Minibinder variants against an archaeal THUMP domain-containing protein

The target is a THUMP domain-containing protein from Archaea.

Target sequence: MIRDFNLLATADNYNRSQACSELWMLLRAVGDETPSVDRSPVKGLITARTSLDPQEAIRRLREELHVKRDHFKVLLRVMPIEVRVQTTLEEIKEASRRLASKIPEDEAYRITVEKRRTDLRSMEVIDAVAEGIERRVDLENPDWVLLIQIIGRTTGISVIPPDGLLNVQKERAALPAKGQ

Starting binder sequence: SIKLKSKHPRFGDLVQEIFQKYEDEYLTSVLSEDEDGYDIFEIDVPDKVRDEVIQLIKDFGVKAFMWNDGKPVKVN

The two are predicted to dock like this:
Amino acid sequence: MIRDFNLLATADNYNRSQACSELWMLLRAVGDETPSVDRSPVKGLITARTSLDPQEAIRRLREELHVKRDHFKVLLRVMPIEVRVQTTLEEIKEASRRLASKIPEDEAYRITVEKRRTDLRSMEVIDAVAEGIERRVDLENPDWVLLIQIIGRTTGISVIPPDGLLNVQKERAALPAKGQ
Amino acid sequence: SIKLKSKHPRFGDLVQEIFQKYEDEYLTSVLSEDEDGYDIFEIDVPDKVRDEVIQLIKDFGVKAFMWNDGKPVKVN
Repeated sequence: MIRDFNLLATADNYNRSQACSELWMLLRAVGDETPSVDRSPVKGLITARTSLDPQEAIRRLREELHVKRDHFKVLLRVMPIEVRVQTTLEEIKEASRRLASKIPEDEAYRITVEKRRTDLRSMEVIDAVAEGIERRVDLENPDWVLLIQIIGRTTGISVIPPDGLLNVQKERAALPAKGQ
Repeated sequence: SIKLKSKHPRFGDLVQEIFQKYEDEYLTSVLSEDEDGYDIFEIDVPDKVRDEVIQLIKDFGVKAFMWNDGKPVKVN
């Protein structure tokens, strides 16, 4: 597992090694000369460190999907991670509060929690994070997503646009059919 | 929330199809494994898409246990 990860990616558990190789090659193709990619202890979850800004990496991977869709064979989701903290309510709340300062005061956000290998209750996480953030919540039409990825004792957090993660199958399905 | 429990080798594919389709709607999700080696997936979605998610799970065709807000639902 890459401890200082700034990207998380998913694939089916049987494809983890192939997904690591695929992500490594794609990151190099989009201008990261020295990516680190490794499996995690969690089924279907891959950690990576890119030298690119993680949100810029997602943007470039999206462009790569549009022009070379056949290079994406086993990756399913790629998520940018801005900060990593220990999995405690207080550290998640504080890191989320700091990241949320980028949200303009007149814009809205939503919180999305994905958790693995923790006893923290999702609603306790959401309530603690929302308590520390003075921005409007809009679950249906947010301007920003506060993404919380809990992986045992480590939690990755990002504040991203609604399209700020790569959803390979959904985005591939929106592309024109090949030969058009 | 909707909870799934399965040992089927394609259960991971089902979970990823749910994420692929409902990435913009879900609020929380949990991935775990119980002591008997079952894979467990739980997802909280808005009521407006709940029936659609349940139908997607049924149509996928893997052998699984499902609960809709704690109430058992037949998958196959």

All structures and outcomes here are computed predictions, and none has been tested by experiment.

1. With the starting design as the reference, what does Y26E do in the loop before the binder's second strand? Result: The variant is a far poorer predicted binder and is set aside. Tyr26 rests against target Thr112 and hydrogen-bonds to Glu114 and, through its backbone, Arg110. The variant cannot be placed reliably, so its contacts are unknown, but repulsion between the new carboxylate and target Glu114 is a plausible cause.

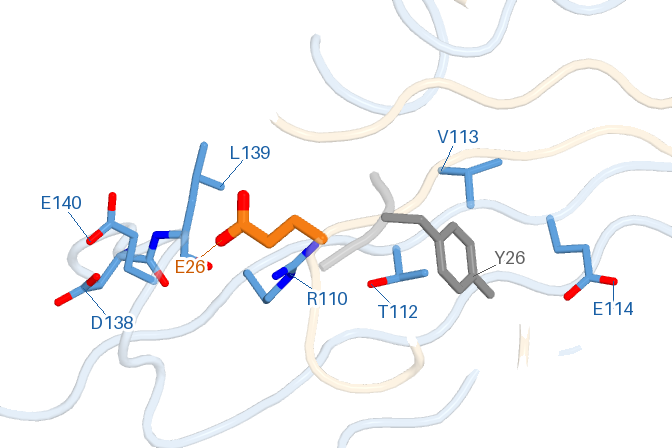
Y26E is laid onto the starting pose, with the old side chain gray, the new one orange and target residues, including Arg110, Thr112 and Glu114, blue. The close-ups each come from a single predicted structure, whose polar contacts are dashed; the text follows the consensus of the predictions, so the two can differ.

2. How does V30D, in the binder's second strand, fare? Result: The mutation is computed to be favorable and enters the reference. Val30 simply lies against target Lys115, whereas Asp30 keeps that contact and adds a salt bridge. Pairing with the lysine's positive charge probably accounts for the gain.

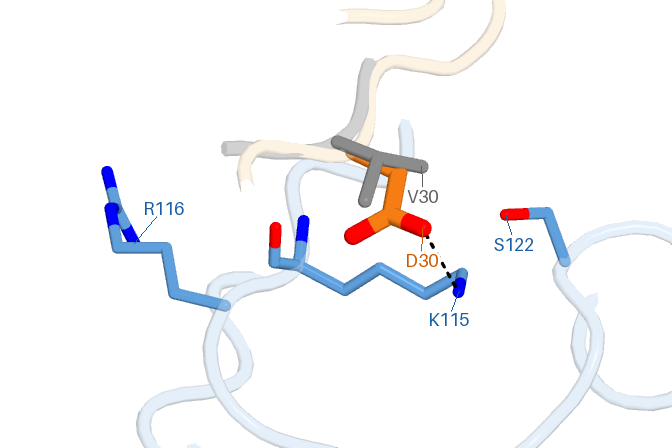
V30D is shown with target Lys115, Arg116 and Ser122.

3. What happens when E25Y, at the end of the first helix, is combined with S29Q in the second strand? Result: The pair is computed to be strongly unfavorable, and neither is kept. Glu25 only grazes target Arg110, while Tyr25 makes a backbone hydrogen bond to it. Gln29 retains serine's backbone bonds to target Val113 and Lys115 and now presses against Glu114. Binder Glu23 loses its salt bridge to target Arg77 and gains a hydrogen bond to Asn167. Crowding or the lost bridge could matter, but the two mutations' effects cannot be separated.

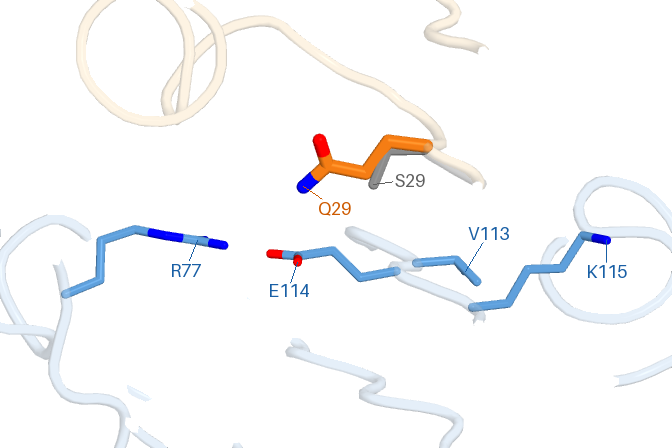
S29Q is shown with target Arg77, Val113, Glu114 and Lys115.

4. What does S29E do on its own? Result: Predicted binding is much poorer, so Ser29 stays. The serine's backbone pairs with target Val113 and Lys115, but the variant has no dependable pose to compare. A longer, negatively charged side chain would presumably sit badly beside target Glu114.

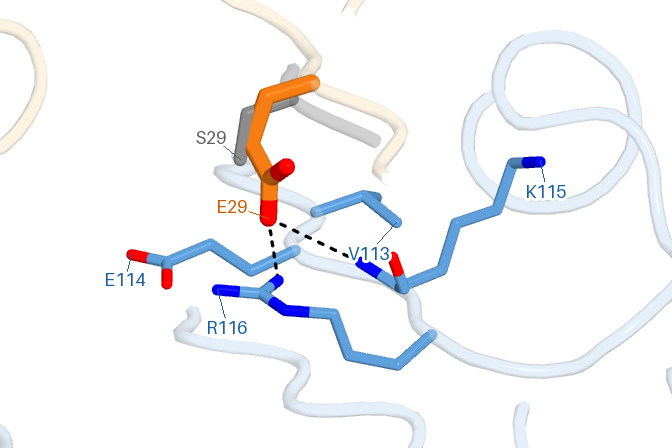
S29E appears with target Val113, Glu114, Lys115 and Arg116.

5. How does the hydrophobic mutation S29I compare? Result: This is a poorer predicted binder, and the reference stands. Ile29 preserves the backbone pairing and adds contact with target Glu114. Binder Leu31 gains contact with target Arg116, while binder Gln16 loses its hydrogen bond to target Thr10. Isoleucine is uncharged, so bulk may also be a problem at this position.

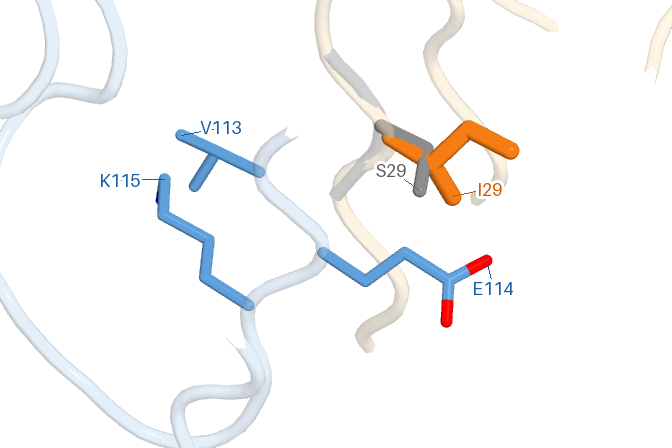
S29I is shown with target Val113, Glu114 and Lys115.

6. What is the effect of P46L, in a binder loop? Result: The variant is a better predicted binder and becomes the reference. Pro46 has no consistent contact with the target, but Leu46 reaches target Leu139 and Glu140, and this added packing likely helps. Elsewhere, binder Glu23 and Tyr26 gain hydrogen bonds to target Asn167 and Arg77, respectively, and binder Leu27 meets target Arg110. Hydrogen bonds from binder Gln16 to target Thr10 and from the Tyr26 backbone to target Arg110 are lost.

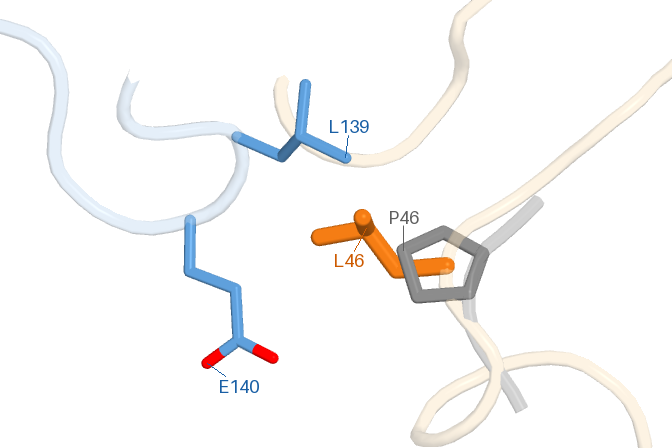
P46L appears with target Leu139 and Glu140.

7. What follows from S29V together with the loop mutation G70S? Result: The pair is computed to be about neutral and is not carried forward. Val29 keeps the backbone pairing and touches target Glu114, while binder position 70 has no stable target contact before or after. Target Arg110 regains its bond to the binder's Tyr26 backbone but loses contact with binder Leu27, and binder Leu31 meets target Arg116. Valine may be just small enough to fit, although it is not tested alone.

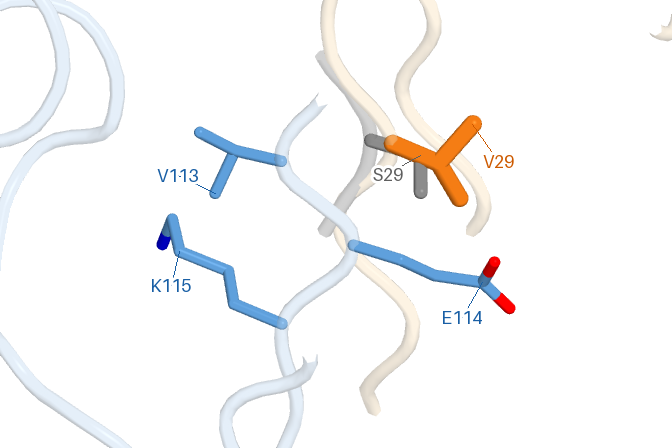
S29V is shown with target Val113, Glu114 and Lys115.

8. How does Q20F, in the binder's first helix, fare? Result: Predicted binding is essentially unchanged, and Gln20 stays. The glutamine hydrogen-bonds to the backbones of target Leu76 and Gln169, and its own backbone bonds to Asn167. Phe20 instead lies against target Gln169, Lys170 and Ala173, while binder Phe19 loses contact with target Glu114. The ring's packing may offset the lost polar contacts.

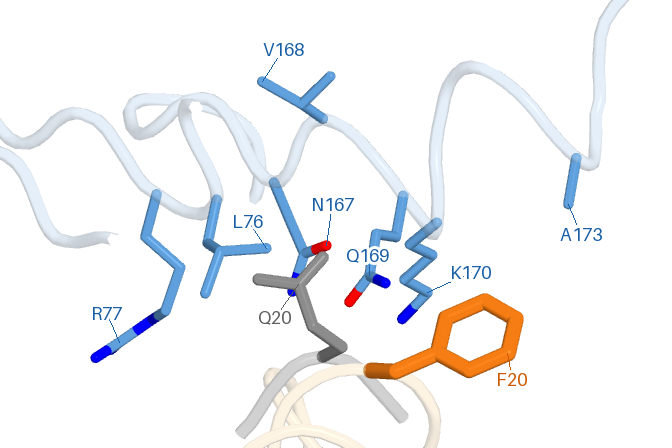
Q20F is shown with target residues including Leu76, Gln169, Lys170 and Ala173.

9. What do two aromatic mutations in the second strand, S29Y and L31W, do together? Result: They give a far poorer predicted binder and are dropped. Both positions keep their backbone bonds to the target, and binder Tyr29 and Tyr26 both gain packing against target Glu114. The outcome fits a shortage of room at position 29, though Trp31 may share the responsibility.

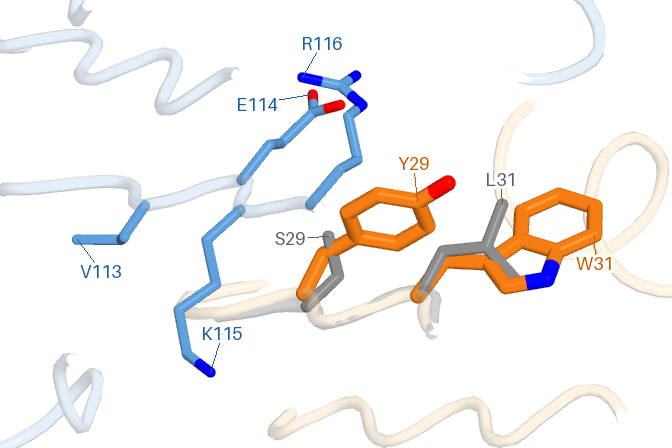
S29Y and L31W appear with target Val113, Glu114, Lys115 and Arg116.

10. What does Q20V do in the first helix? Result: The mutation is computed to be roughly neutral and is not kept. Val20 still touches target Leu76 and Gln169 and keeps the backbone bond to Asn167, but it cannot make glutamine's side-chain hydrogen bonds. Bonds from binder Glu23 to target Asn167 and from binder Tyr26 to target Arg77 also disappear, suggesting that these polar contacts add little overall.

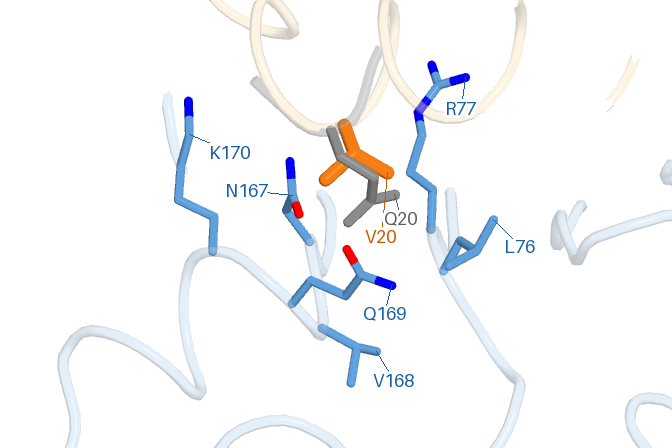
Q20V is shown with target residues including Leu76, Asn167 and Gln169.

11. What happens when R10I removes a positive charge from a binder loop? Result: The variant is level with the reference in predicted binding, so Arg10 remains. Neither side chain makes lasting contact with the target, which probably explains the lack of effect.

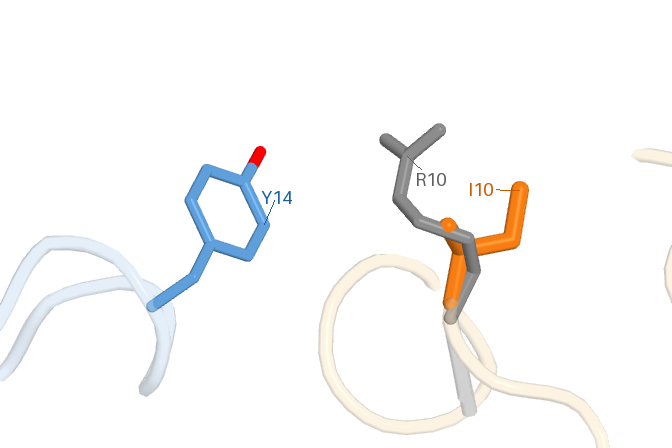
R10I appears with target Tyr14.

12. How does Q16V, in the first helix, compare? Result: Little changes in computed binding, and the reference stands. Val16 rests against target Leu76 as Gln16 does, while binder Phe19 loses contact with target Glu114. The leucine seems to accept either a polar or a nonpolar neighbor.

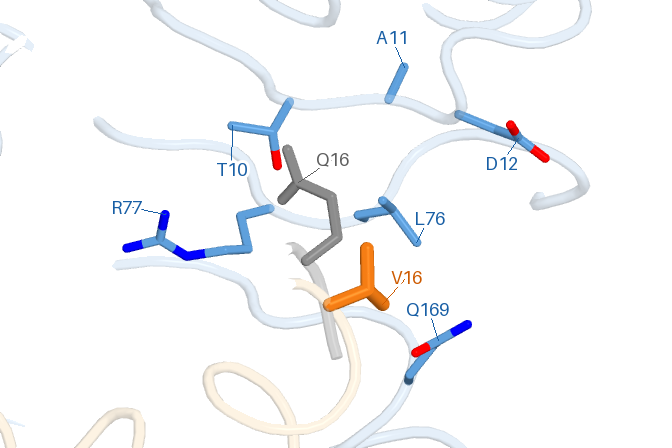
Q16V is shown with target residues including Thr10, Asp12 and Leu76.

13. What comes of pairing Q16N in the first helix with Y26I in the following loop? Result: The pair is computed to be favorable, and both join the reference. Asn16 maintains the contact with target Leu76. Ile26 gives up tyrosine's hydrogen bonds to target Arg77 and Glu114 and only brushes Arg110 and Thr112, while binder Leu27 loses contact with target Leu139. These contacts do not explain the gain, and neither mutation can be credited alone. Tyrosine's bonds appear dispensable, which supports charge as the trouble with Y26E.

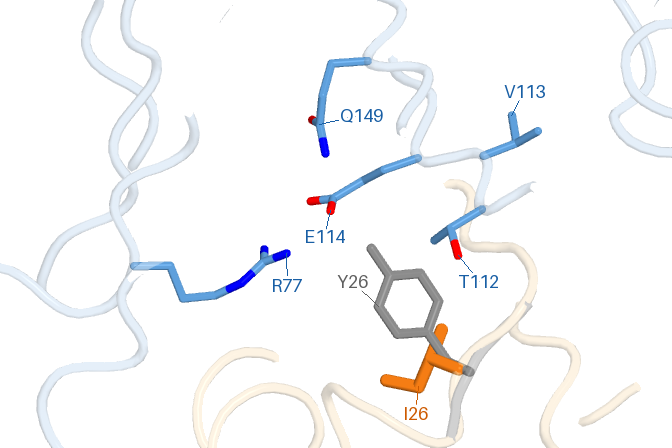
Y26I is shown with target residues including Arg77, Thr112 and Glu114.

14. What does shortening a first-helix side chain with Q20N do? Result: The variant is a comparable predicted binder and is not adopted. Asn20 stays against target Gln169 but lacks the backbone hydrogen bond that Gln20 makes to target Asn167. That bond appears to be optional.

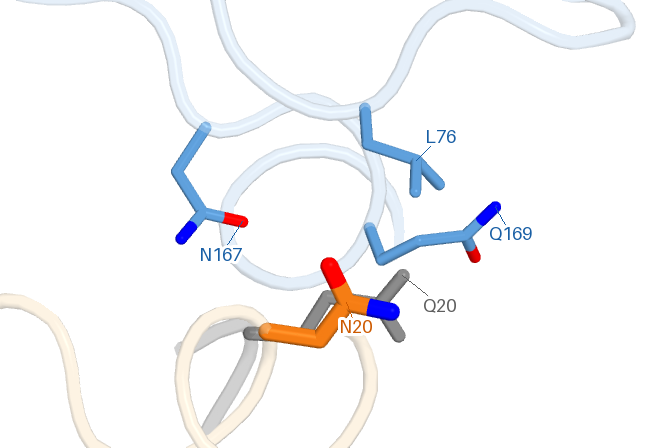
Q20N appears with target Leu76, Asn167 and Gln169.

15. How does Q20F fare alongside D51E, in the binder's second helix? Result: Together they are computed to be about neutral, leaving the reference as it is. Phe20 keeps contact with target Gln169 and trades the backbone bond to Asn167 for packing against Lys170. Neither acidic residue at binder position 51 consistently engages the target. Position 20 again looks tolerant.

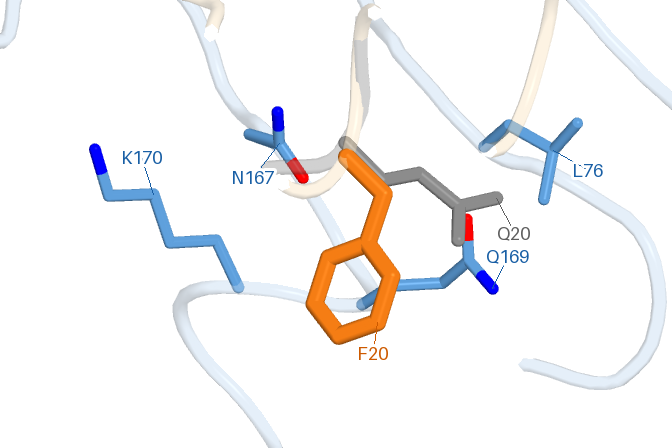
Q20F is shown with target Leu76, Asn167, Gln169 and Lys170.

16. What is the effect of L31N, in the second strand? Result: Predicted binding stays about the same, and Leu31 is retained. Both residues pair with target Lys115 through the backbone, which may be why the side chain matters little in this swap. Binder Gln20 regains packing with target Leu76 and hydrogen bonds to the Leu76 and Gln169 backbones, without evident benefit.

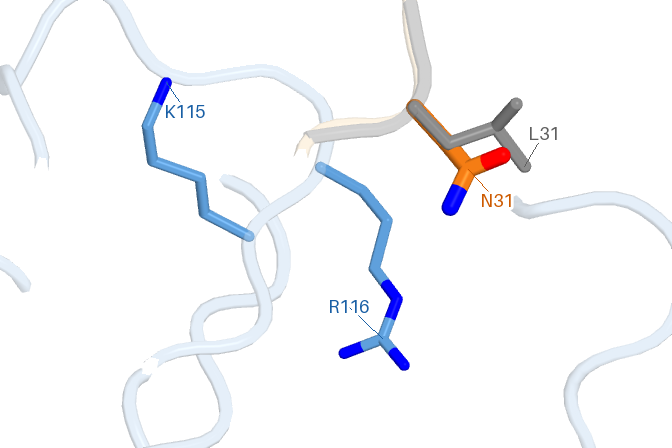
L31N appears with target Lys115 and Arg116.

17. What does L27I do in the same strand? Result: The mutation is computed to make little difference and is not kept. Like leucine, Ile27 lies against target Arg110 and pairs with the backbone of Val113. The two equally sized hydrophobic side chains seem interchangeable here.

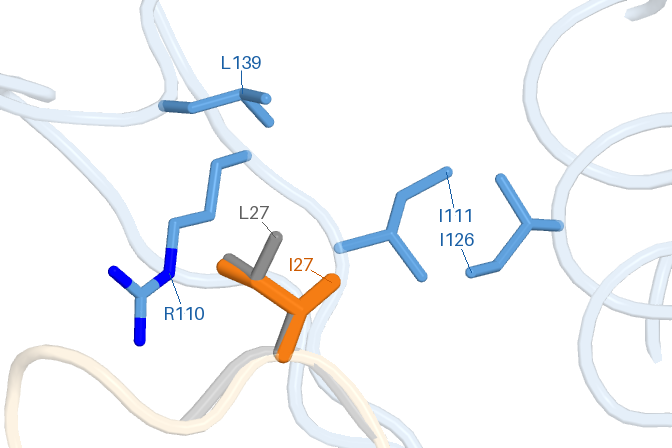
L27I is shown with target Arg110, Ile111, Ile126 and Leu139.

The best design overall is variant 13, which carries Q16N, Y26I, V30D and P46L. It is a far better predicted binder than the start, and its interface is modelled with confidence.

Final binder sequence: SIKLKSKHPRFGDLVNEIFQKYEDEILTSDLSEDEDGYDIFEIDVLDKVRDEVIQLIKDFGVKAFMWNDGKPVKVN

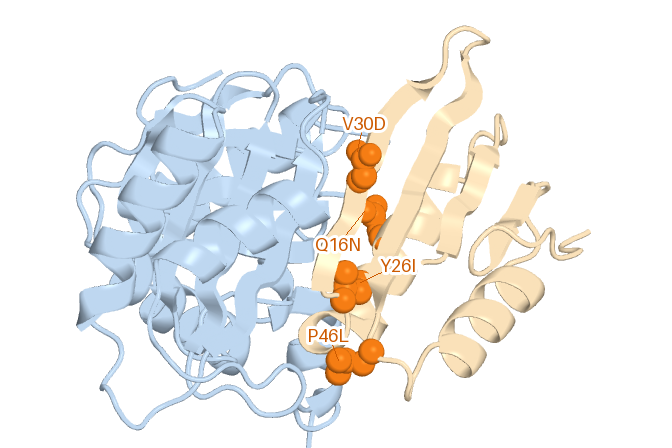
The final complex is shown with the target pale blue, the binder pale orange and the side chains that differ from the start as orange spheres.

The predictions favor a binder whose second strand pairs with target Val113 and Lys115 through the backbones of positions 27, 29 and 31. Two side chains each improve predicted binding on their own: aspartate at binder position 30, facing target Lys115, and leucine at 46, against target Leu139 and Glu140. Asparagine at 16 and isoleucine at 26 are favored as a pair.

The modelled interface also places binder Phe19 against target Arg77 and Glu114, and it has salt bridges from binder Glu23, Asp24 and Asp39 to target Arg77, Lys170 and Lys43, respectively. Acidic partners therefore seem to suit these basic residues, although none of those four binder positions is varied. Binder position 20 accepts polar, branched or aromatic side chains, 27 takes leucine or isoleucine, and 31 takes leucine or asparagine.

The main caution concerns the area around target Glu114. The predictions favor avoiding glutamate at binder positions 26 and 29 and keeping 29 small, as serine or possibly valine. Every variant with a larger residue at 29 is a poorer predicted binder, even when the backbone pairing survives.